The target is a polymerase nucleotidyl transferase domain-containing protein from Nitrospirota.

Target sequence: MAAEPILVRTFSDLITDFNRRSVAYALAGGWAYSALVEPRSTTDIDLLILLDPPSREQIQALVSSLFDSTIIHPNPMALQGISIWRIVGIRSGQEVVIDFLLADSAYLRTALERRHTVPFGALQVPMLSIEDLVILKMVAGRLQDRADLEKIRTRQTDVR

Starting minibinder: SLRRQIRDLRDAIDDLRREFYEFEASDGDEEVSVERVREALEAFIEAVEELIAALEEALAAAER

The two are predicted to dock like this:
Amino acid sequence: MAAEPILVRTFSDLITDFNRRSVAYALAGGWAYSALVEPRSTTDIDLLILLDPPSREQIQALVSSLFDSTIIHPNPMALQGISIWRIVGIRSGQEVVIDFLLADSAYLRTALERRHTVPFGALQVPMLSIEDLVILKMVAGRLQDRADLEKIRTRQTDVR
Amino acid sequence: SLRRQIRDLRDAIDDLRREFYEFEASDGDEEVSVERVREALEAFIEAVEELIAALEEALAAAER
């Protein structure tokens, strides 16, 4: 079979490259849920990232080595007070979506500071704390995020 | 419109508080600290409230 999932290969290369370059980031979204809670499929890569200031050129420079070509939205989009810069990369004829959540508020910078490195397969991945993952899923409010939150909630015991 | 943006952000805050209330009420593993989630939520809401205040200032200026 030719293709291991291009998403997985892209994820692995991205993490390896960002760690080598000492980029300030943390894994979020469905990949973080899969690492911290339970495996499930996901369709894109979500990273919380500190860029000061963020620019389209900086985003391009961060991802250019991973893709044959990229489409980078001209500006970040806003989702419930979070700025997100989306990239659609073409790699081996396939689309991969990366969403950079910009750490542009005091909360999001603190969430980056709370990140911790976990093994994920052969990789060492900077990971959001479970508490911050919960917050970002509440903010996103999509059907998958609500399902993820339900799984997280039903596995908890009361904290005293 | 600025009014719509402000209303949507306020609705988002209300929704987040409701989601947290439901999260707090469930039984859970000690690995997920309800107290730490509460602290994180309040910090996020504070950041959104600052954004709302900035938008309200812009709206007031536009309506003069």
């Amino acid at each position: 079979m030719a293709a291991e999932p291009i998403l997985v290969r892209t994820f692995s290369d991205l993490i390896t490259d960002f760690n080598r370059r000492s980029v300030a980031y943390a894994l979020a979204g469905g990949w973080a849920y899969s690492a911290l809670v339970e495996p499930r499929s996901t369709t894109d890569i979500d990273l919380l990232i500190l860029l000061d200031p963020p620019s389209r050129e900086q985003i391009q420079a961060l991802v250019s080595s991973l893709f044959d070509s990229t489409i980078i939205h001209p500006n970040p989009m806003a989702l419930q007070g979070i700025s997100i810069w989306r990239i659609v990369g073409i790699r081996s004829g396939q689309e991969v979506v990366i969403d950079f959540l910009l750490a542009d508020s005091a909360y999001l910078r603190t969430a980056l500071e709370r990140r911790h490195t976990v093994p994920f397969g052969a990789l060492q991945v900077p990971m959001l704390s479970i508490e911050d993952l919960v917050i970002l899923k509440m903010v996103a409010g999509r059907l998958q995020d609500r399902a993820d939150l339900e799984k997280i909630r039903t596995r908890q015991t009361d904290v005293r | 419109s600025l009014r719509r943006q402000i209303r949507d952000l306020r609705d988002a805050i209300d929704d987040l508080r409701r989601e947290f209330y439901e999260f707090e009420a469930s039984d859970g593993d000690e690995e997920v600290s309800v107290e730490r989630v509460r602290e994180a939520l309040e910090a996020f809401i504070e950041a959104v409230e600052e954004l709302i205040a900035a938008l309200e200032e812009a709206l007031a200026a536009a309506e003069r």

Every structure and binding effect described here is a computer prediction, not a measurement.

The first mutant puts arginine in place of Ala43 and methionine in place of Leu51, both in the binder's second helix. The original residues only graze target Tyr107 and Gly81, respectively. By prediction, the pair likely disfavors complex formation strongly, so the starting design remains the incumbent. No reliable binding mode emerges. A long arginine may crowd the surface around Tyr107, but its effect can't be separated from the methionine's.

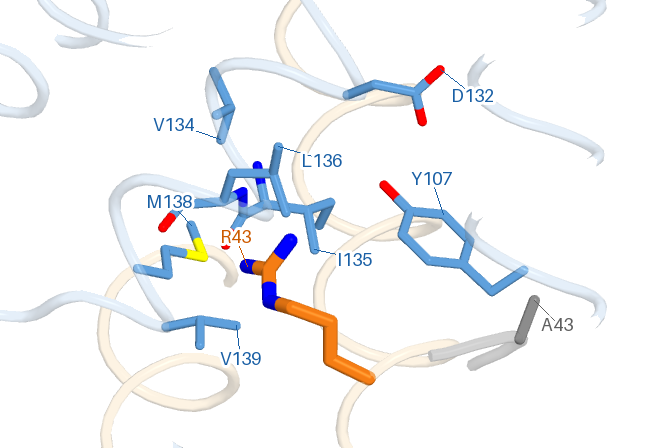
Arginine in place of Ala43, overlaid on the earlier pose near target Tyr107, Ile135 and Val139, with the old side chain gray, the new one orange and target residues blue. Each close-up shows one of several predicted models, with close polar atoms joined by dashes; the discussion ignores those that don't recur across predictions.

Next come asparagine in place of Val32, a binder loop residue resting on target Ile130 and Ile152, and valine in place of Leu41, which meets target Ile135 from helix 2. Swapped into the incumbent, these changes are predicted to impair binding severely. The binder can no longer be placed with confidence, plausibly because one hydrophobic contact turns polar while another loses reach.

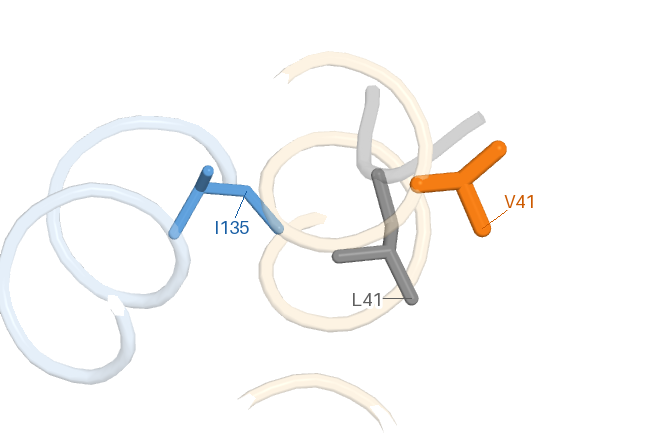
Valine in place of Leu41, overlaid on the earlier pose beside target Ile135.

Another mutant has asparagine in place of Asp29, a loop residue that brushes target Arg155, Gln156 and Thr157. This replacement is expected to strengthen the complex, and the mutant becomes the incumbent. Asn29 lightly touches target Ile152 and Arg153. Elsewhere, binder Ser26 gains a hydrogen bond to the Arg153 backbone, while binder Glu19 loses its salt bridge to target Arg146. A neutral amide of similar size may let the loop settle differently against the target.

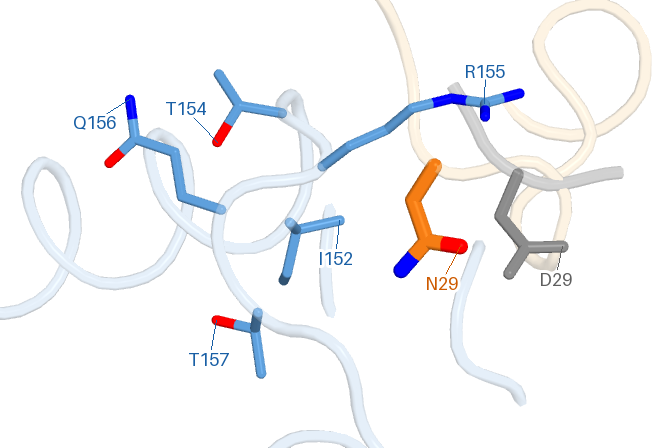
Asparagine in place of Asp29, with target Ile152, Arg155, Gln156 and Thr157.

With Asn29 carried forward, lysine goes in place of Asp27, a loop residue with no lasting target contact. The modelling suggests that lysine likely disfavors complex formation by a wide margin. There is no dependable bound structure to inspect, though a positive charge could be unwelcome near target Arg153 and Arg155.

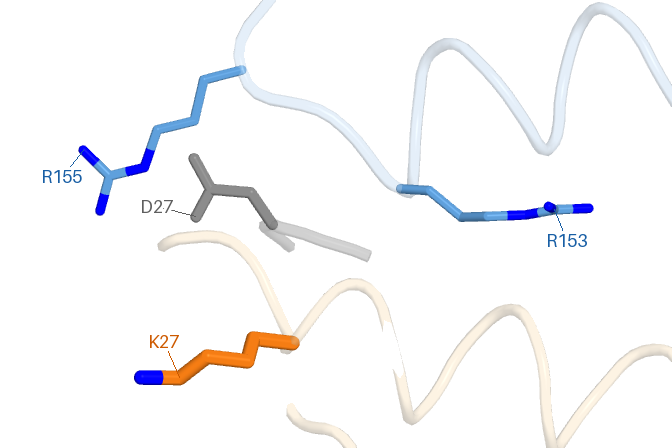
Lysine in place of Asp27, superimposed on the earlier pose near target Arg153 and Arg155.

Further along the loop, aspartate goes in place of Glu30, which also lacks a consistent partner on the target. In the incumbent, this change sharply impairs predicted binding. The binder's placement becomes uncertain, and the contacts don't explain why such a conservative replacement costs so much.

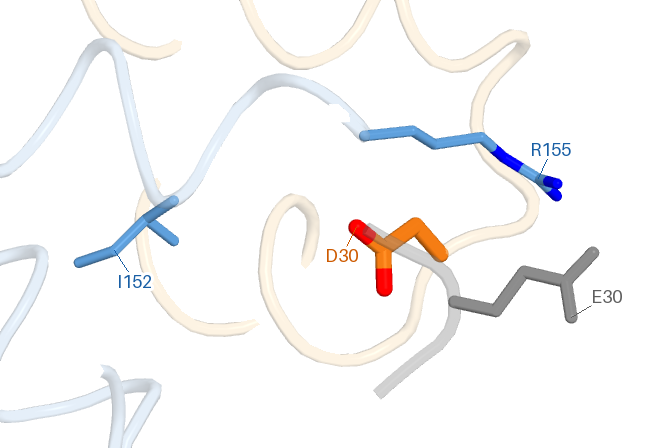
Aspartate in place of Glu30, superimposed on the earlier pose near target Ile152 and Arg155.

In helix 1, one mutant combines tyrosine in place of Ala12 with glutamate in place of Ser26. Ala12 sits against target Gln80, while Ser26 contacts target Arg153 and hydrogen-bonds to its backbone. Note that the pair is expected to weaken the complex greatly. Tyr12 keeps Gln80 and reaches target Val139, even bonding to its backbone, but Glu26 touches Arg153 without the serine's hydrogen bond. Binder Leu9 also leaves Gln80, and binder Phe44 leaves target Ile135. These losses may outweigh the tyrosine's new contacts.

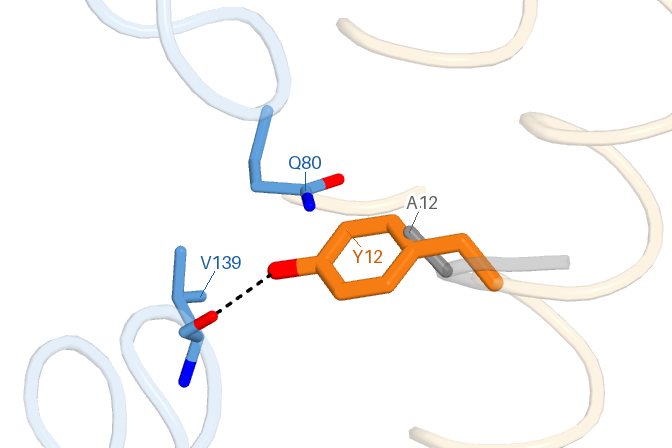
Tyrosine in place of Ala12, with target Gln80 and Val139.

Now take asparagine in place of Leu41, the helix 2 residue lying against target Ile135. The computed verdict is that this likely disfavors complex formation heavily. No convincing docked arrangement remains. Together with the earlier valine mutant, this suggests that the position needs both hydrophobicity and leucine's length, whether to cover Ile135 or to support the binder's own fold.

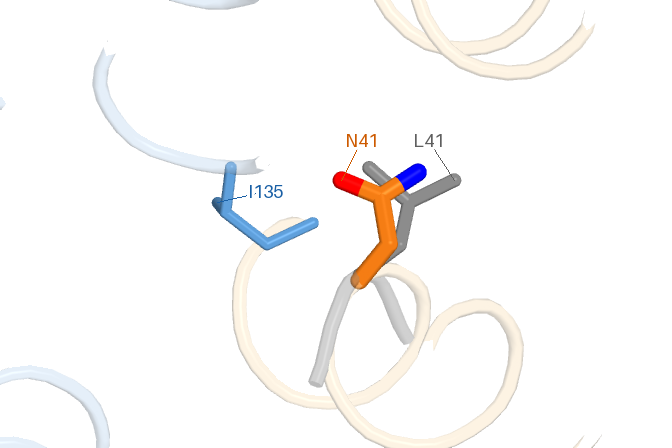
Asparagine in place of Leu41, laid over the earlier pose beside target Ile135.

Phenylalanine in place of Leu16 comes paired with arginine in place of Ser26. Leu16 nestles against target Met138 and Val139 from helix 1, and Ser26 bonds to the backbone of target Arg153. Swapped into the incumbent, the two are predicted to impair binding badly. The bound orientation is poorly defined. Both new side chains are larger than those they replace, so either might overfill its site.

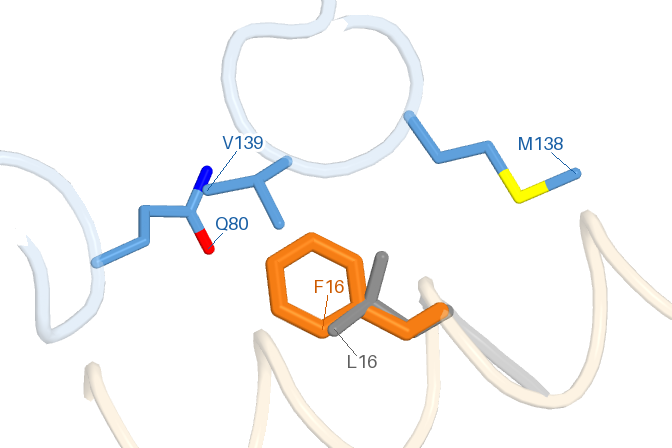
Phenylalanine in place of Leu16, laid over the earlier pose near target Gln80, Met138 and Val139.

The following mutant carries tyrosine in place of Glu22 in helix 1 and threonine in place of Ala47 in helix 2. Glu22 skims target Arg153, and Ala47 just reaches target Ser105 and Tyr107. The combination is expected to leave the complex much weaker. It yields no trustworthy pose, and such faint original contacts don't reveal which replacement is responsible.

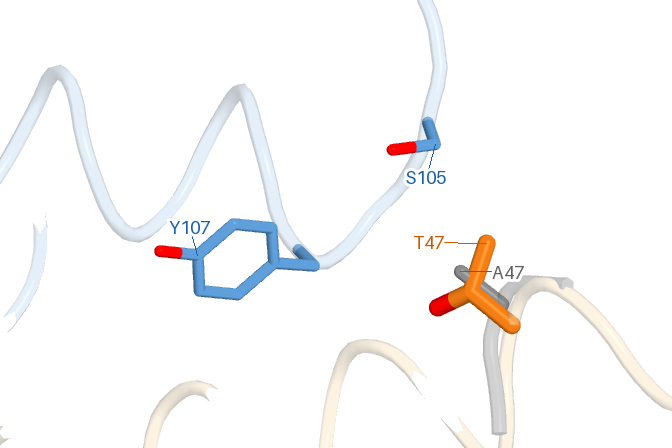
Threonine in place of Ala47, overlaid on the earlier pose with target Ser105 and Tyr107.

Tyrosine in place of Glu22, at the fringe of target Arg153, appears again, now with glutamine in place of Phe23. That helix 1 ring lies across target Val134, Met138, Ile152 and Arg153. As modelled, the pair likely disfavors complex formation to a large degree. The binder finds no well-supported position. Removing an aromatic ring from a largely hydrophobic patch is a plausible cause, although Tyr22 is present in both of these mutants and could contribute.

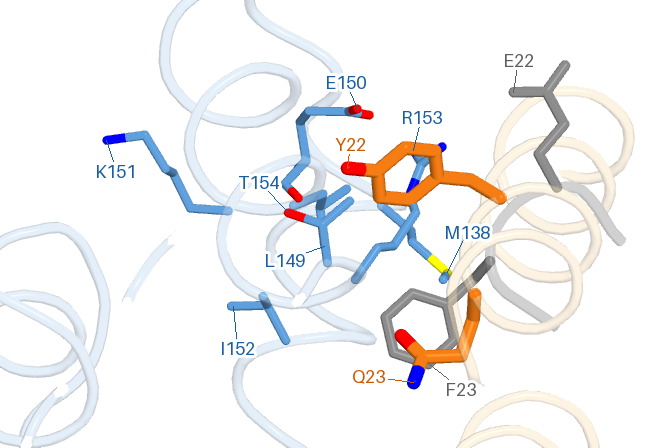
Glutamine in place of Phe23 and tyrosine in place of Glu22, overlaid on the earlier pose near target Met138, Ile152 and Arg153.

Next are arginine in place of Gly28, which grazes target Arg153 and Arg155 from the loop, and aspartate in place of Ala47, which lightly touches target Ser105 and Tyr107. Swapped into the incumbent, these changes greatly boost predicted binding, and both are kept. Arg28 makes a backbone-to-backbone hydrogen bond with Arg153. Asp47 fits against target Ser105, Ala106 and Tyr107, hydrogen-bonding to the serine and to the backbones of the other two. Binder Ser26 trades its packing and backbone bond at Arg153 for a bond to that side chain, binder Ala40 gains Tyr107, and binder Phe44 loses target Ile135.

Asp47 appears to cap the start of a target helix, where free backbone NH groups suit a carboxylate. Still, neither replacement is tested alone, so the credit belongs to the pair.

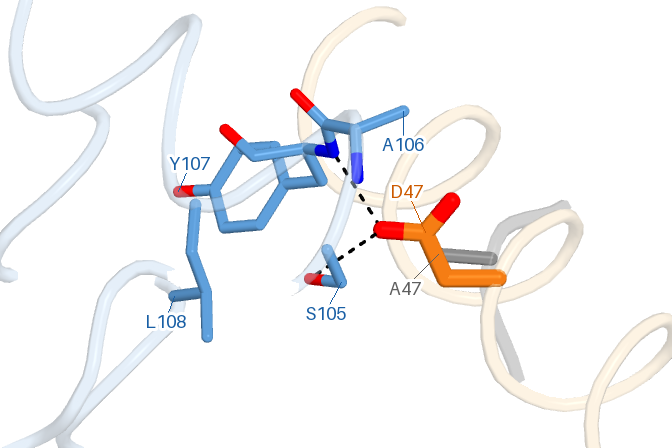
Aspartate in place of Ala47, with target Ser105, Ala106, Tyr107 and Leu108.

On this background, leucine goes in place of Glu30, which now lies near the like-charged target Asp158, and glutamate goes in place of Asp47, the partner of target Ser105, Ala106 and Tyr107. Note that this mutant is expected to weaken the complex drastically. Its binding geometry is unresolved. Glutamate's extra methylene may push the carboxylate out of register, but position 30 has already proved sensitive by itself.

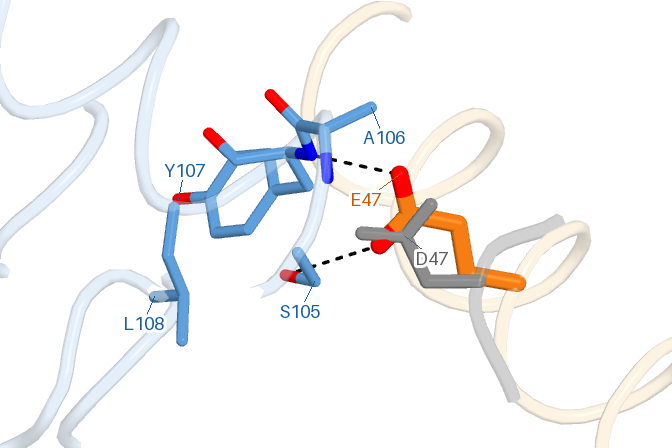
Glutamate in place of Asp47, with target Ser105, Ala106, Tyr107 and Leu108.

Back in the loop, valine goes in place of Asp27, which by now brushes target Arg153. According to the prediction, this likely leaves complex formation essentially unaffected, and the incumbent stays. Val27 leans on Arg153 while binder Asn29 gives up its own packing there, so one contact may simply replace another.

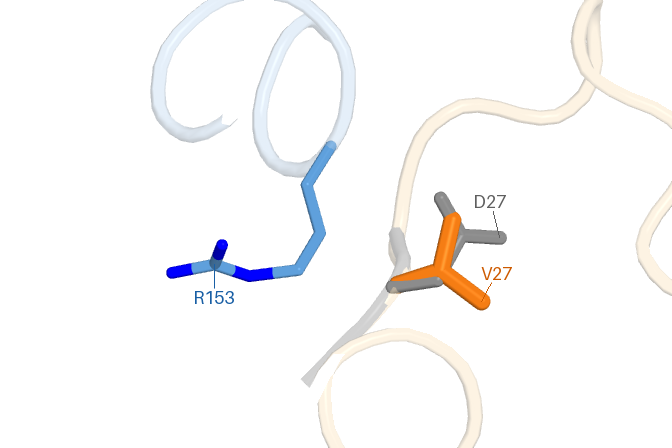
Valine in place of Asp27, beside target Arg153.

A related mutant joins valine in place of Asp27, at the edge of target Arg153, with leucine in place of Ala12, which touches target Gln80. Introduced into the incumbent, the pair boosts computed binding, and both replacements carry forward. Leu12 rests on Gln80 and Val27 on Arg153, while binder Leu9 and Asn29 lose their packing on those respective residues. Since valine alone changes little, leucine probably supplies the gain, at least alongside Val27. It may cover Gln80 more fully than alanine does.

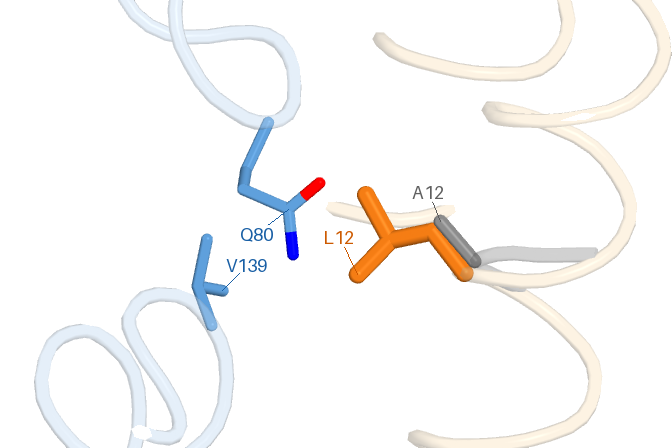
Leucine in place of Ala12, with target Gln80 and Val139.

Then comes glutamate in place of Leu12, the residue now covering target Gln80. This is expected to weaken the complex, so leucine stays. Glu12 still contacts Gln80, but binder Ser33 loses its packing against target Glu131. Reaching Gln80 seems insufficient, perhaps because partly burying a charge costs more than burying a hydrocarbon.

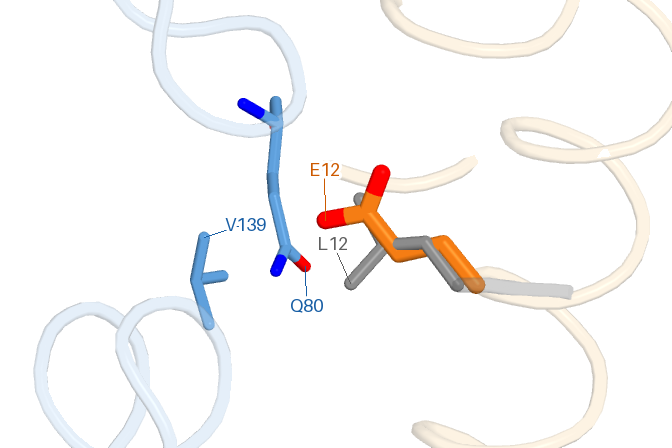
Glutamate in place of Leu12, with target Gln80 and Val139.

In helix 2, isoleucine goes in place of Ala40, which is tucked against target Tyr107 and Ile135. By prediction, isoleucine likely disfavors complex formation. It keeps both partners and adds target Arg114 and Glu131, but packing is lost between binder Ser33 and Glu131, binder Ala43 and Tyr107, and binder Asp47 and target Ser105. The bulkier side chain may act as a wedge, gaining contacts at its neighbors' expense.

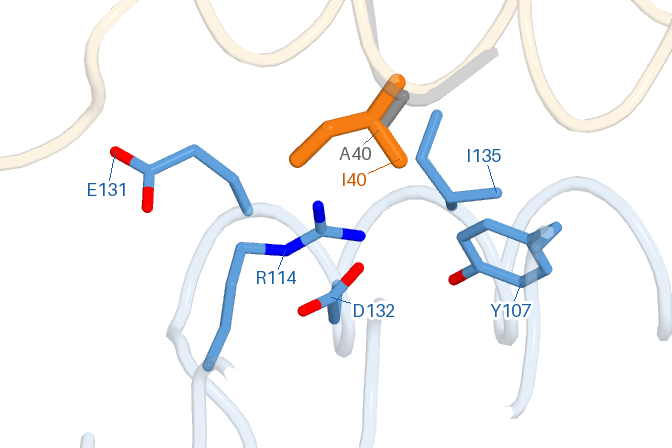
Isoleucine in place of Ala40, among target Tyr107, Arg114, Glu131 and Ile135.

Another pairing puts glutamine in place of Glu19, which skims target Met138 from helix 1, and alanine in place of Val27, which leans on target Arg153. Swapped into the incumbent, these changes do not appreciably alter predicted binding, and they aren't kept. Gln19 settles on Met138 and hydrogen-bonds to its backbone, while Ala27 hardly reaches Arg153. Binder Asn29 and Phe44 regain packing on target Arg153 and Ile135, respectively, and binder Ser33 loses it on target Glu131. The gains and losses may roughly cancel.

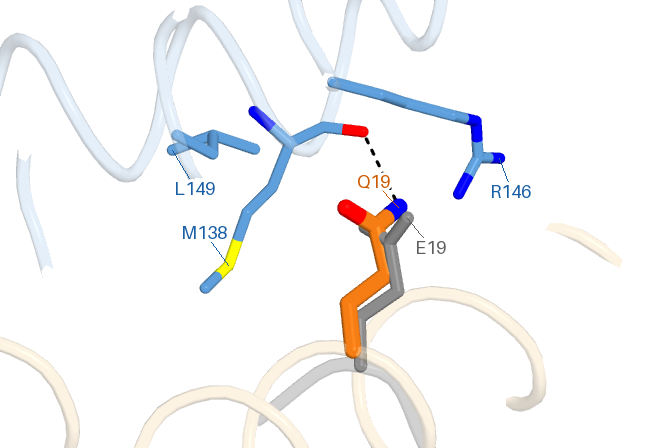
Glutamine in place of Glu19, with target Met138, Arg146 and Leu149.

Now consider tyrosine in place of Phe20, a helix 1 residue in marginal contact with target Met138. This is expected to leave the complex about as stable as before, and the incumbent stands. Tyr20 is just as peripheral to Met138, so its hydroxyl presumably has little to add or disturb.

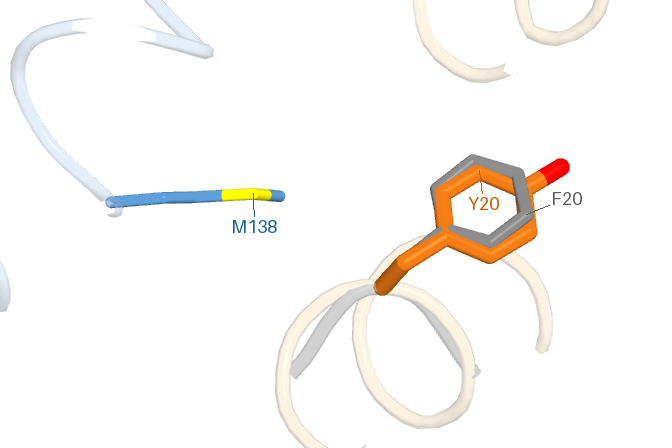
Tyrosine in place of Phe20, beside target Met138.

The best design overall carries Leu12, Val27, Arg28, Asn29 and Asp47. Its interface is confidently modelled, and it is predicted to bind far better than the starting design.

Its sequence: SLRRQIRDLRDLIDDLRREFYEFEASVRNEEVSVERVREALEAFIEDVEELIAALEEALAAAER

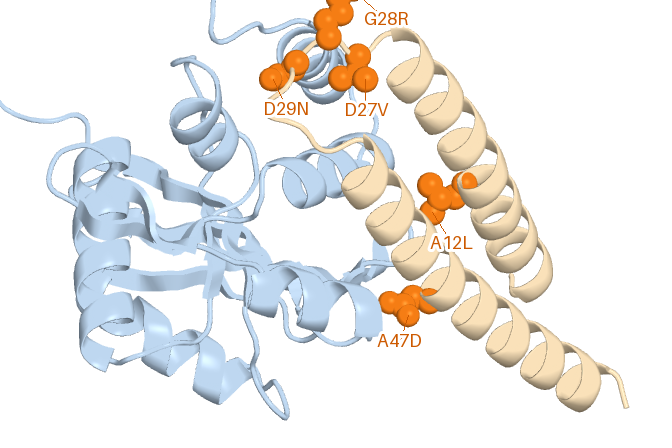
The whole final complex, with the target pale blue, the binder pale orange and the side chains that differ from the start as orange spheres.

For this target, the predictions favor a hydrophobic binder face with hydrogen bonds at its edges. Binder Leu16, Phe23, Leu41 and Phe44 cover the patch formed by target Ile82, Tyr107, Val134, Ile135, Met138 and Val139, and binder Val32 extends the coverage to target Ile130. Binder position 40 does better small, and position 12 does better with a nonpolar leucine against target Gln80.

At one edge, the favored design offers a short carboxylate, Asp47, to target Ser105 and the adjoining helix backbone. At the other, binder Ser26, Arg28 and Asn29 hydrogen-bond around target Ile152 and Arg153, and the backbone of binder Ser33 bonds to target Glu131. The predictions argue against a polar residue at binder position 41, bulk at 40, an acid at 12 or 29, lysine at 27 and shortening Glu30. More tentatively, since the evidence comes from paired replacements, they also discourage polar residues at 23 and 32 and larger side chains at 16, 26, 43 and 47.